# Side-chain swaps in a nanobody against a bacterial heavy metal transport/detoxification protein

The target is a bacterial heavy metal transport/detoxification protein: MNQVTFNIEGMHCEACARTIRALLETEPGVKSVDVSFDPGTARILFDPNAANEARLKSRIEKPGYRVVDRAERP

The starting nanobody, numbered sequentially along its chain, is: QVQLVESGGGLVQAGDSLRLSCAASGRFSSPLWIGWFRQAPGKERERVASIILIIDLTDYADSVKGRFTISRDNAKRTLYLQMNTLKPEDTAVYYCAALLQDFSMYWGQGTQVTVSS

Predicted complex (target, then binder):
Amino acid sequence: MNQVTFNIEGMHCEACARTIRALLETEPGVKSVDVSFDPGTARILFDPNAANEARLKSRIEKPGYRVVDRAERP
Amino acid sequence: QVQLVESGGGLVQAGDSLRLSCAASGRFSSPLWIGWFRQAPGKERERVASIILIIDLTDYADSVKGRFTISRDNAKRTLYLQMNTLKPEDTAVYYCAALLQDFSMYWGQGTQVTVSS
Repeated sequence: MNQVTFNIEGMHCEACARTIRALLETEPGVKSVDVSFDPGTARILFDPNAANEARLKSRIEKPGYRVVDRAERP
Repeated sequence: QVQLVESGGGLVQAGDSLRLSCAASGRFSSPLWIGWFRQAPGKERERVASIILIIDLTDYADSVKGRFTISRDNAKRTLYLQMNTLKPEDTAVYYCAALLQDFSMYWGQGTQVTVSS
């Protein structure tokens, strides 16, 4: 199991958080999603054999939300 | 193949209302997400309003909350954006967009909205 935390720009309300959660939960291999809108973060636990960080990021960004990565993983 | 066609743009005065329509045609199954974007001259395209269909939840950019309303008519396969209390800063090309279940993204051609003071 892998975990990633994204910082998400423009997520200021519960509706935004619920939208992002729903988008992420449609990805096969996602086990849990914890989304906060103050501050705007999404923490995802996923199976790396079925999902990956790039697909998860794309699911957020295609509908017009912006993922702001703080740093690449060491 | 899916086509999205916007209509209803034009030139209006500040404080006016305008309703945009987006008609979908072709072999168009239920989308995952549908919405409106806009792009003003010299700016990046921004999300304006959206619906995530599996939970029927609407979401708005902060700059339009309380003034704009997104809605849809499934029978007519049409998406609407009701824009009230328009401001000059709302001047942009407005695009309709749909994200399908396979995560393919489709865009309309855009419709110009110009708001004069």

All structures and binding outcomes here are computed predictions, with no laboratory measurement behind them.

## Asp59 to Pro and Phe103 to Leu

Q: What happens when the binder's framework Asp59 becomes Pro and its CDR3 Phe103 becomes Leu?

A: Predicted affinity decreases. Asp59 originally rests against target Cys16 and hydrogen-bonds to Tyr65, while Phe103 lies against target Arg59 and Lys62. The variant cannot be placed reliably, and neither swap can be singled out. The starting design remains the current lead.

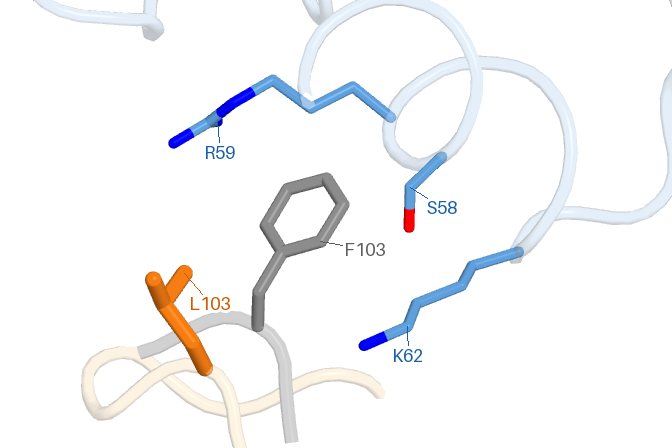
Phe103 to Leu, overlaid on the earlier pose, with the old side chain gray, the new one orange, and target Ser58, Arg59 and Lys62 blue. In every panel, a dashed line is a polar contact in that particular model; a bond that most other predictions lack is treated as absent in the text.

## Trp33 to Leu and Leu57 to Glu

Q: How does the binder fare with Trp33 to Leu in CDR1 and Leu57 to Glu in CDR2?

A: The pair is expected to hurt binding and is dropped. In the current lead, Trp33 meets target Pro63, and Leu57 meets target Ala15 and Arg18. Both swaps may sacrifice nonpolar packing, though no dependable structure confirms this.

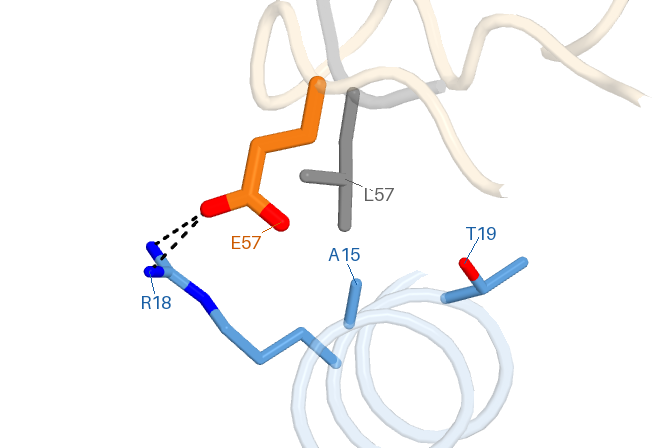
Leu57 to Glu beside target Ala15, Arg18 and Thr19.

## Asp59 to Ser

Q: What does the binder's Asp59 to Ser do alone?

A: It is predicted to diminish binding, so Asp stays. The variant's placement is uncertain, but the shorter Ser plausibly misses the hydrogen bond to target Tyr65, with nothing here to compensate.

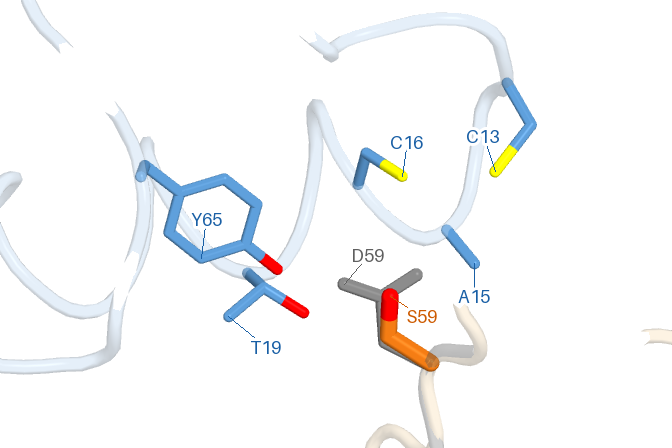
Asp59 to Ser, overlaid on the earlier pose near target Cys16 and Tyr65.

## Leu99 to Gly

Q: What follows from Leu99 to Gly in the binder's CDR3?

A: Predicted affinity decreases, and the swap is discarded. Leu99 only grazes target Lys62 and Pro63, so its contacts explain little, and the variant has no trustworthy pose. Glycine may make the loop too flexible.

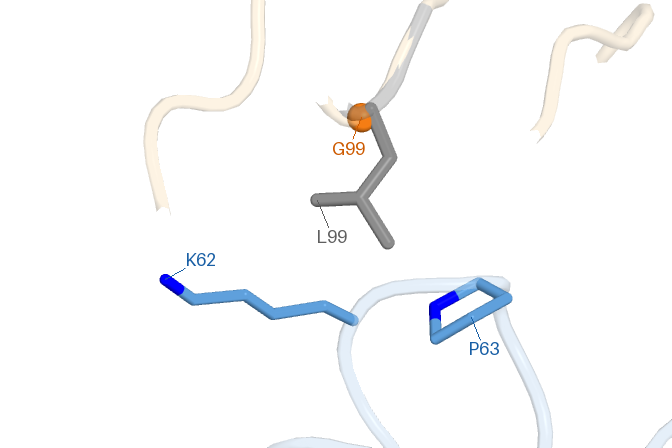
Leu99 to Gly, overlaid on the earlier pose near target Lys62 and Pro63.

## Ile52 to Leu

Q: Does Ile52 to Leu in the binder's CDR2 matter?

A: It is predicted to boost binding, and this variant becomes the current lead. Ile sits against Thr19, Ala22 and Leu23 on a target helix. Leu keeps Thr19 and Leu23, while binder Phe103 loses its packing against target Lys62. These contacts do not explain the gain; perhaps Leu's branching fits the helix more comfortably.

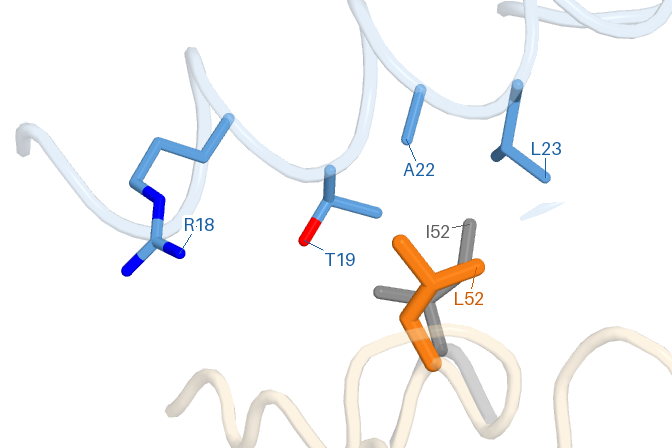
Ile52 to Leu beside target Thr19, Ala22 and Leu23.

## Leu32 to His and Ile55 to Leu

Q: What about the binder's Leu32 to His in CDR1 with Ile55 to Leu in CDR2?

A: Predicted affinity decreases sharply, and neither is kept. Leu32 leans on target Leu23, whereas Ile55 only brushes target Arg18. Polar His may suit that nonpolar spot poorly, but the swaps are not separated and the new geometry is uncertain.

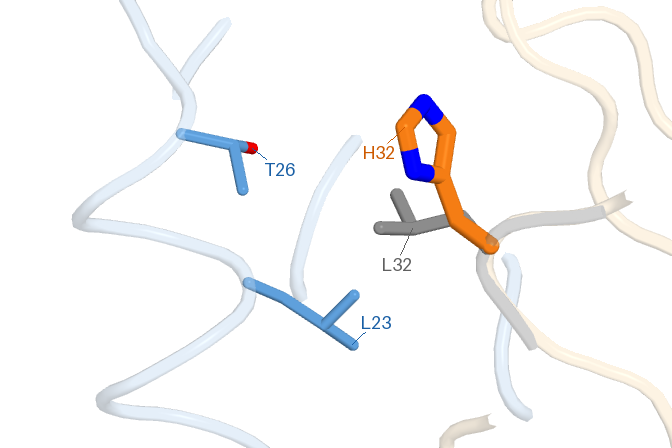
Leu32 to His, overlaid on the earlier pose near target Leu23 and Thr26.

## Ile54 to Val and Asp59 to Arg

Q: How does the binder respond to Ile54 to Val in CDR2 plus Asp59 to Arg?

A: This is expected to hurt binding badly, so the current lead stands. Ile54 skims target Ala22 and Thr26, while Asp59 contacts target Ala15, Cys16 and Tyr65. No reliable complex emerges. A long, positive Arg might crowd that site or be repelled by target Arg18, though Val could contribute too.

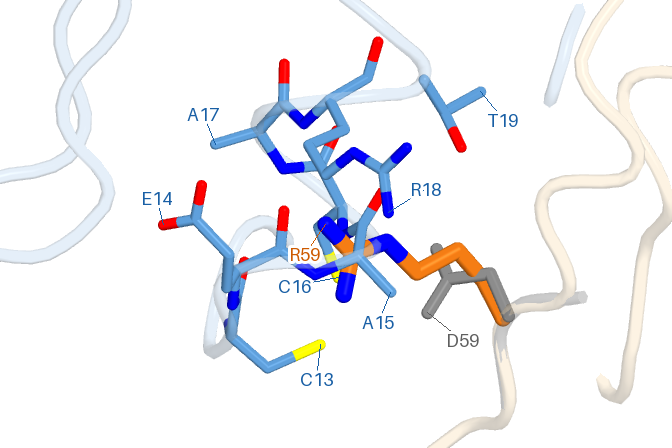
Asp59 to Arg, overlaid on the earlier pose near target Ala15, Cys16 and Arg18.

## Leu32 to Ile and Phe103 to Asn

Q: What comes of pairing Leu32 to Ile with Phe103 to Asn in the binder?

A: Predicted affinity increases, and both swaps enter the current lead. Ile32 touches target Leu23 more lightly than Leu does. Asn103 gives up Phe's contact with target Leu23, but lies against Arg55 and Arg59, hydrogen-bonds to Arg59 and retains the backbone hydrogen bond to Lys62.

Elsewhere, binder Ile54 and Gln101 engage target Thr26, and binder Leu99 settles against target Pro63. A polar residue may suit this basic helix, although neither swap can claim the gain alone.

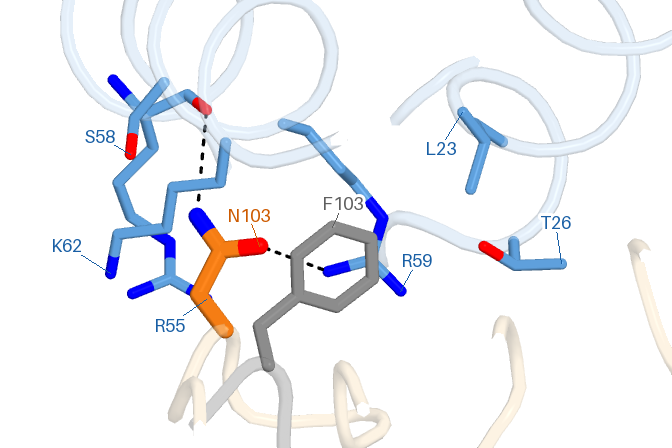
Phe103 to Asn beside target Arg55, Arg59 and Lys62.

## Ile55 to Val and Leu57 to Phe

Q: What do Ile55 to Val and Leu57 to Phe do in the binder's CDR2?

A: They are predicted to diminish binding and are set aside. Val55 loses a faint contact with target Arg18, and Phe57 meets Arg18 just as Leu does. The larger ring finds no new partner, but such small changes leave the decline unexplained.

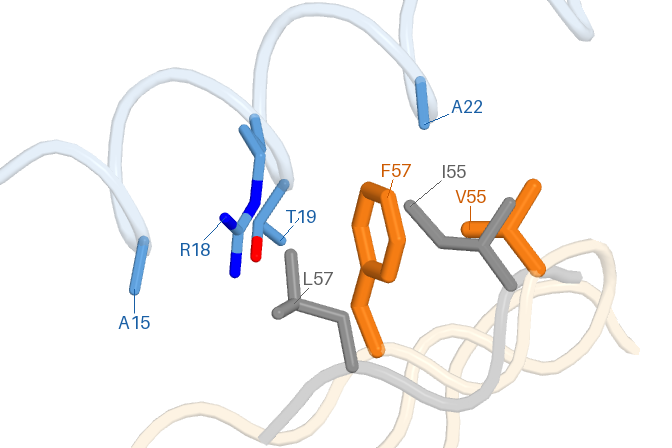
Leu57 to Phe and Ile55 to Val beside target Ala15, Arg18 and Ala22.

## Leu52 to Ile and Leu57 to Arg

Q: Suppose the binder takes Leu52 to Ile and Leu57 to Arg?

A: Predicted affinity decreases, so both leucines stay. Ile52 touches the same target residues as Leu, while Arg57 puts a positive charge beside target Arg18. Repulsion is a likely cost, as is undoing the earlier favorable swap at 52.

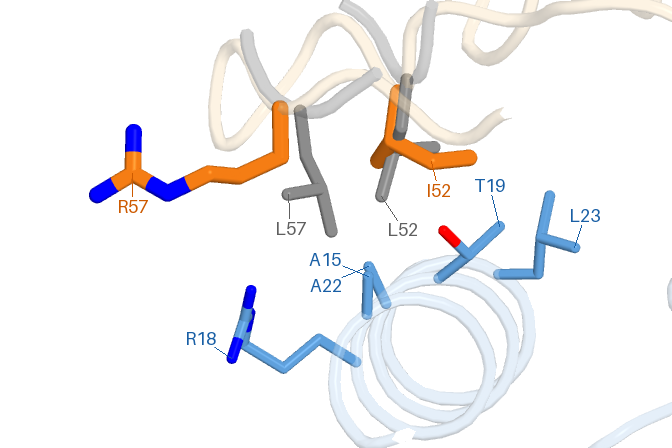
Leu52 to Ile and Leu57 to Arg beside target Arg18, Thr19 and Leu23.

## Leu57 to Ile

Q: What is the effect of the binder's Leu57 to Ile?

A: Predicted affinity is essentially unchanged, and the current lead stays. Ile adds target Ala15 to the existing Arg18 contact, while binder Trp33 loses target Leu23. The two changes may cancel.

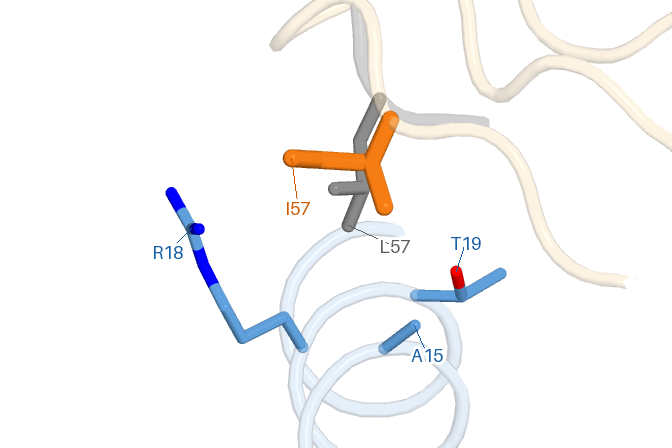
Leu57 to Ile beside target Ala15, Arg18 and Thr19.

## Ile32 to Glu and Asp59 to Tyr

Q: How do Ile32 to Glu and Asp59 to Tyr affect the binder?

A: Together they are expected to hurt, and neither carries forward. Glu32 turns a light touch on target Arg59 into a salt bridge. Tyr59 lies against target Cys13 and Cys16 but lacks Asp's hydrogen bond to Tyr65. Binder Gln101 also loses hydrogen bonds to target Thr26 and Arg59. These losses may outweigh the new contacts.

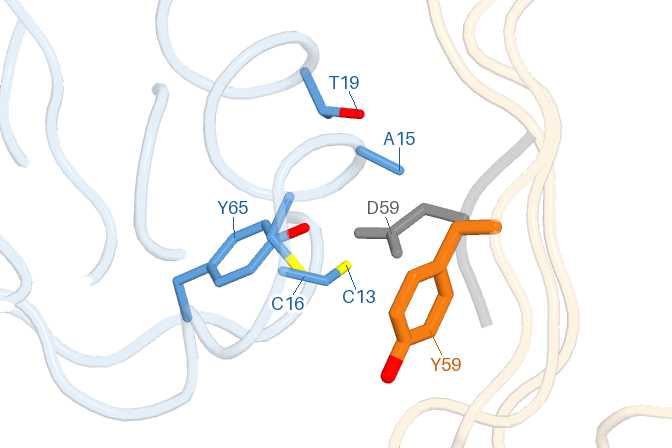
Asp59 to Tyr beside target Cys13, Cys16 and Tyr65.

## Leu52 to Phe and Asp102 to Thr

Q: Where do Leu52 to Phe and, in CDR3, Asp102 to Thr leave the binder?

A: Predicted binding holds about level, so the swaps are not adopted. Phe52 keeps target Ala22 and Leu23 but loses Thr19. Thr102 forms a backbone hydrogen bond to target Arg55, which Asp scarcely reaches, while binder Ile54 slips off target Thr26. Gains and losses appear to balance.

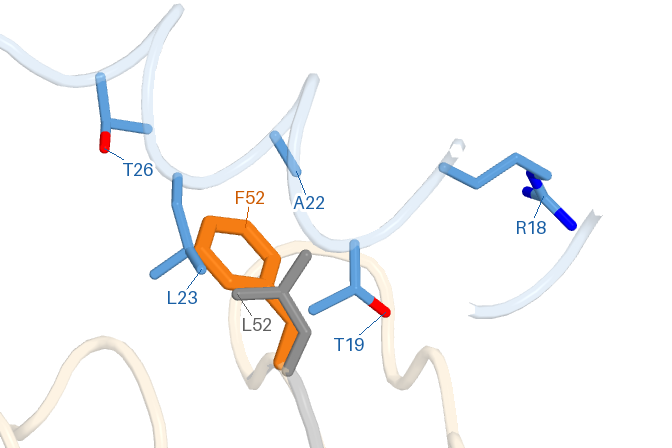
Leu52 to Phe beside target Thr19, Ala22 and Leu23.

## Leu57 to Ile and Leu99 to Tyr

Q: What if the binder combines Leu57 to Ile with Leu99 to Tyr?

A: The combination is expected to help and becomes the current lead. Tyr99 keeps Leu's contacts with target Lys62 and Pro63, extends to Leu23 and Arg59, and hydrogen-bonds to Arg59. Ile57 again adds target Ala15. Since that swap alone is neutral, Tyr probably drives the gain, its ring supplying surface and its hydroxyl a polar partner.

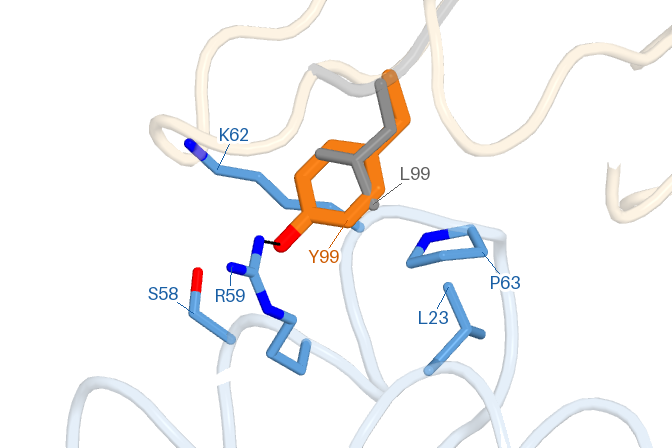
Leu99 to Tyr beside target Leu23, Arg59, Lys62 and Pro63.

## Asp59 to Ser and Asn103 to Asp

Q: What results from the binder's Asp59 to Ser with Asn103 to Asp?

A: The pair is predicted to boost binding, giving a new current lead. Asp103 preserves Asn's hydrogen bonds to target Ser58 and Lys62 and adds salt bridges with Arg55, Arg59 and Lys62. Ser59 retains target Ala15 but loses Cys16 and Tyr65. Because Ser alone is unfavorable in the starting design, the charge match at 103 probably supplies the benefit.

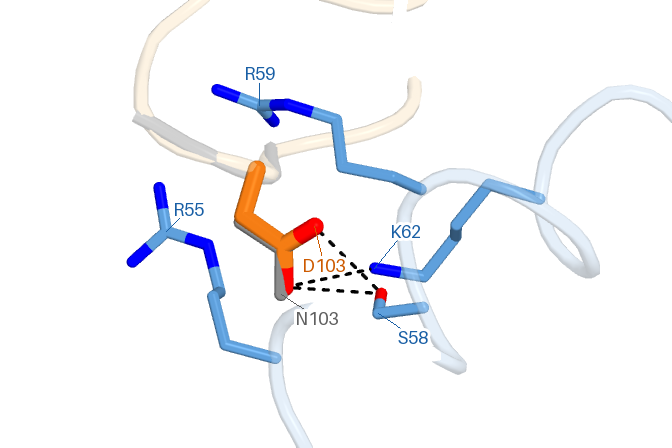
Asn103 to Asp beside target Arg55, Ser58, Arg59 and Lys62.

## Tyr99 to Arg

Q: How does the binder do with Tyr99 to Arg?

A: Predicted affinity decreases steeply, and Tyr stays. Tyr99 lies against target Leu23, Arg59 and Lys62. The variant cannot be positioned with confidence, but Arg presumably forfeits the ring's packing and brings positive charge to an already positive patch.

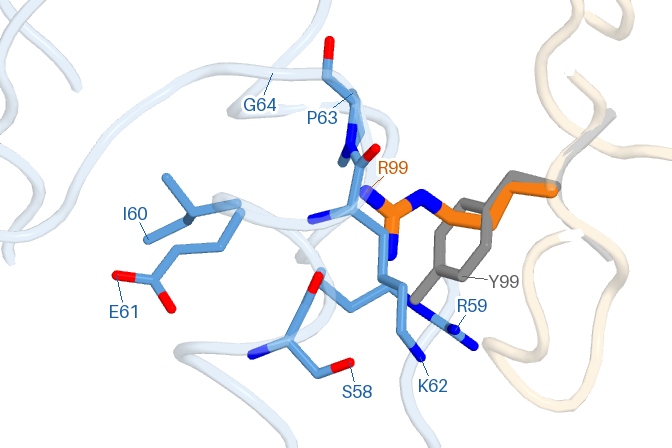
Tyr99 to Arg, overlaid on the earlier pose near target Arg59, Lys62 and Pro63.

## The overall best design

The best design carries Leu32 to Ile, Ile52 to Leu, Leu57 to Ile, Asp59 to Ser, Leu99 to Tyr and Phe103 to Asp. Its predicted binding is far better than the starting design's, and its interface is modelled with confidence.

Its sequence is: QVQLVESGGGLVQAGDSLRLSCAASGRFSSPIWIGWFRQAPGKERERVASILLIIDITSYADSVKGRFTISRDNAKRTLYLQMNTLKPEDTAVYYCAAYLQDDSMYWGQGTQVTVSS

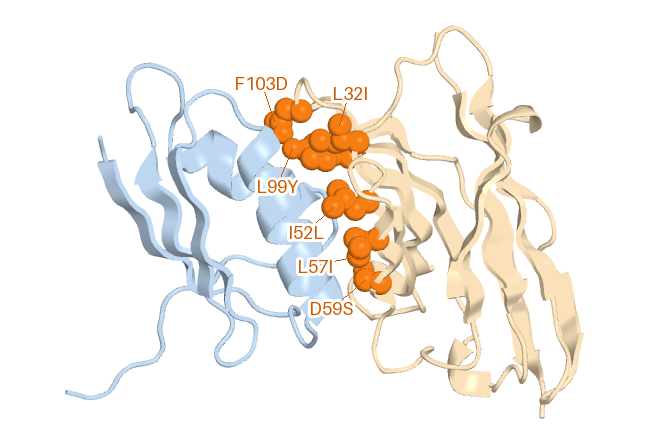
The final complex, with the target pale blue, the binder pale orange and side chains that differ from the start as orange spheres.

## What this target wants from a binder

The predictions favor an acidic residue at binder position 103, facing target Arg55, Arg59 and Lys62, and Tyr at 99 to span target Leu23 and that basic helix. Against the target helix bearing Ala15 to Thr26, they favor nonpolar binder residues: Leu over Ile at 52, and Leu or Ile at 32 and 57. Binder Trp33 and Phe37 cover target Pro63, and binder Gln101 adds hydrogen bonds, though none is tested alone. At binder position 59, Asp is preferred in the only direct comparison, and Ser is tolerated alongside Asp103.

The predictions disfavor Arg or Gly at binder position 99. Paired swaps also suggest, less firmly, avoiding Arg, Glu or Phe at 57, Arg, Pro or Tyr at 59, and His or Glu at 32.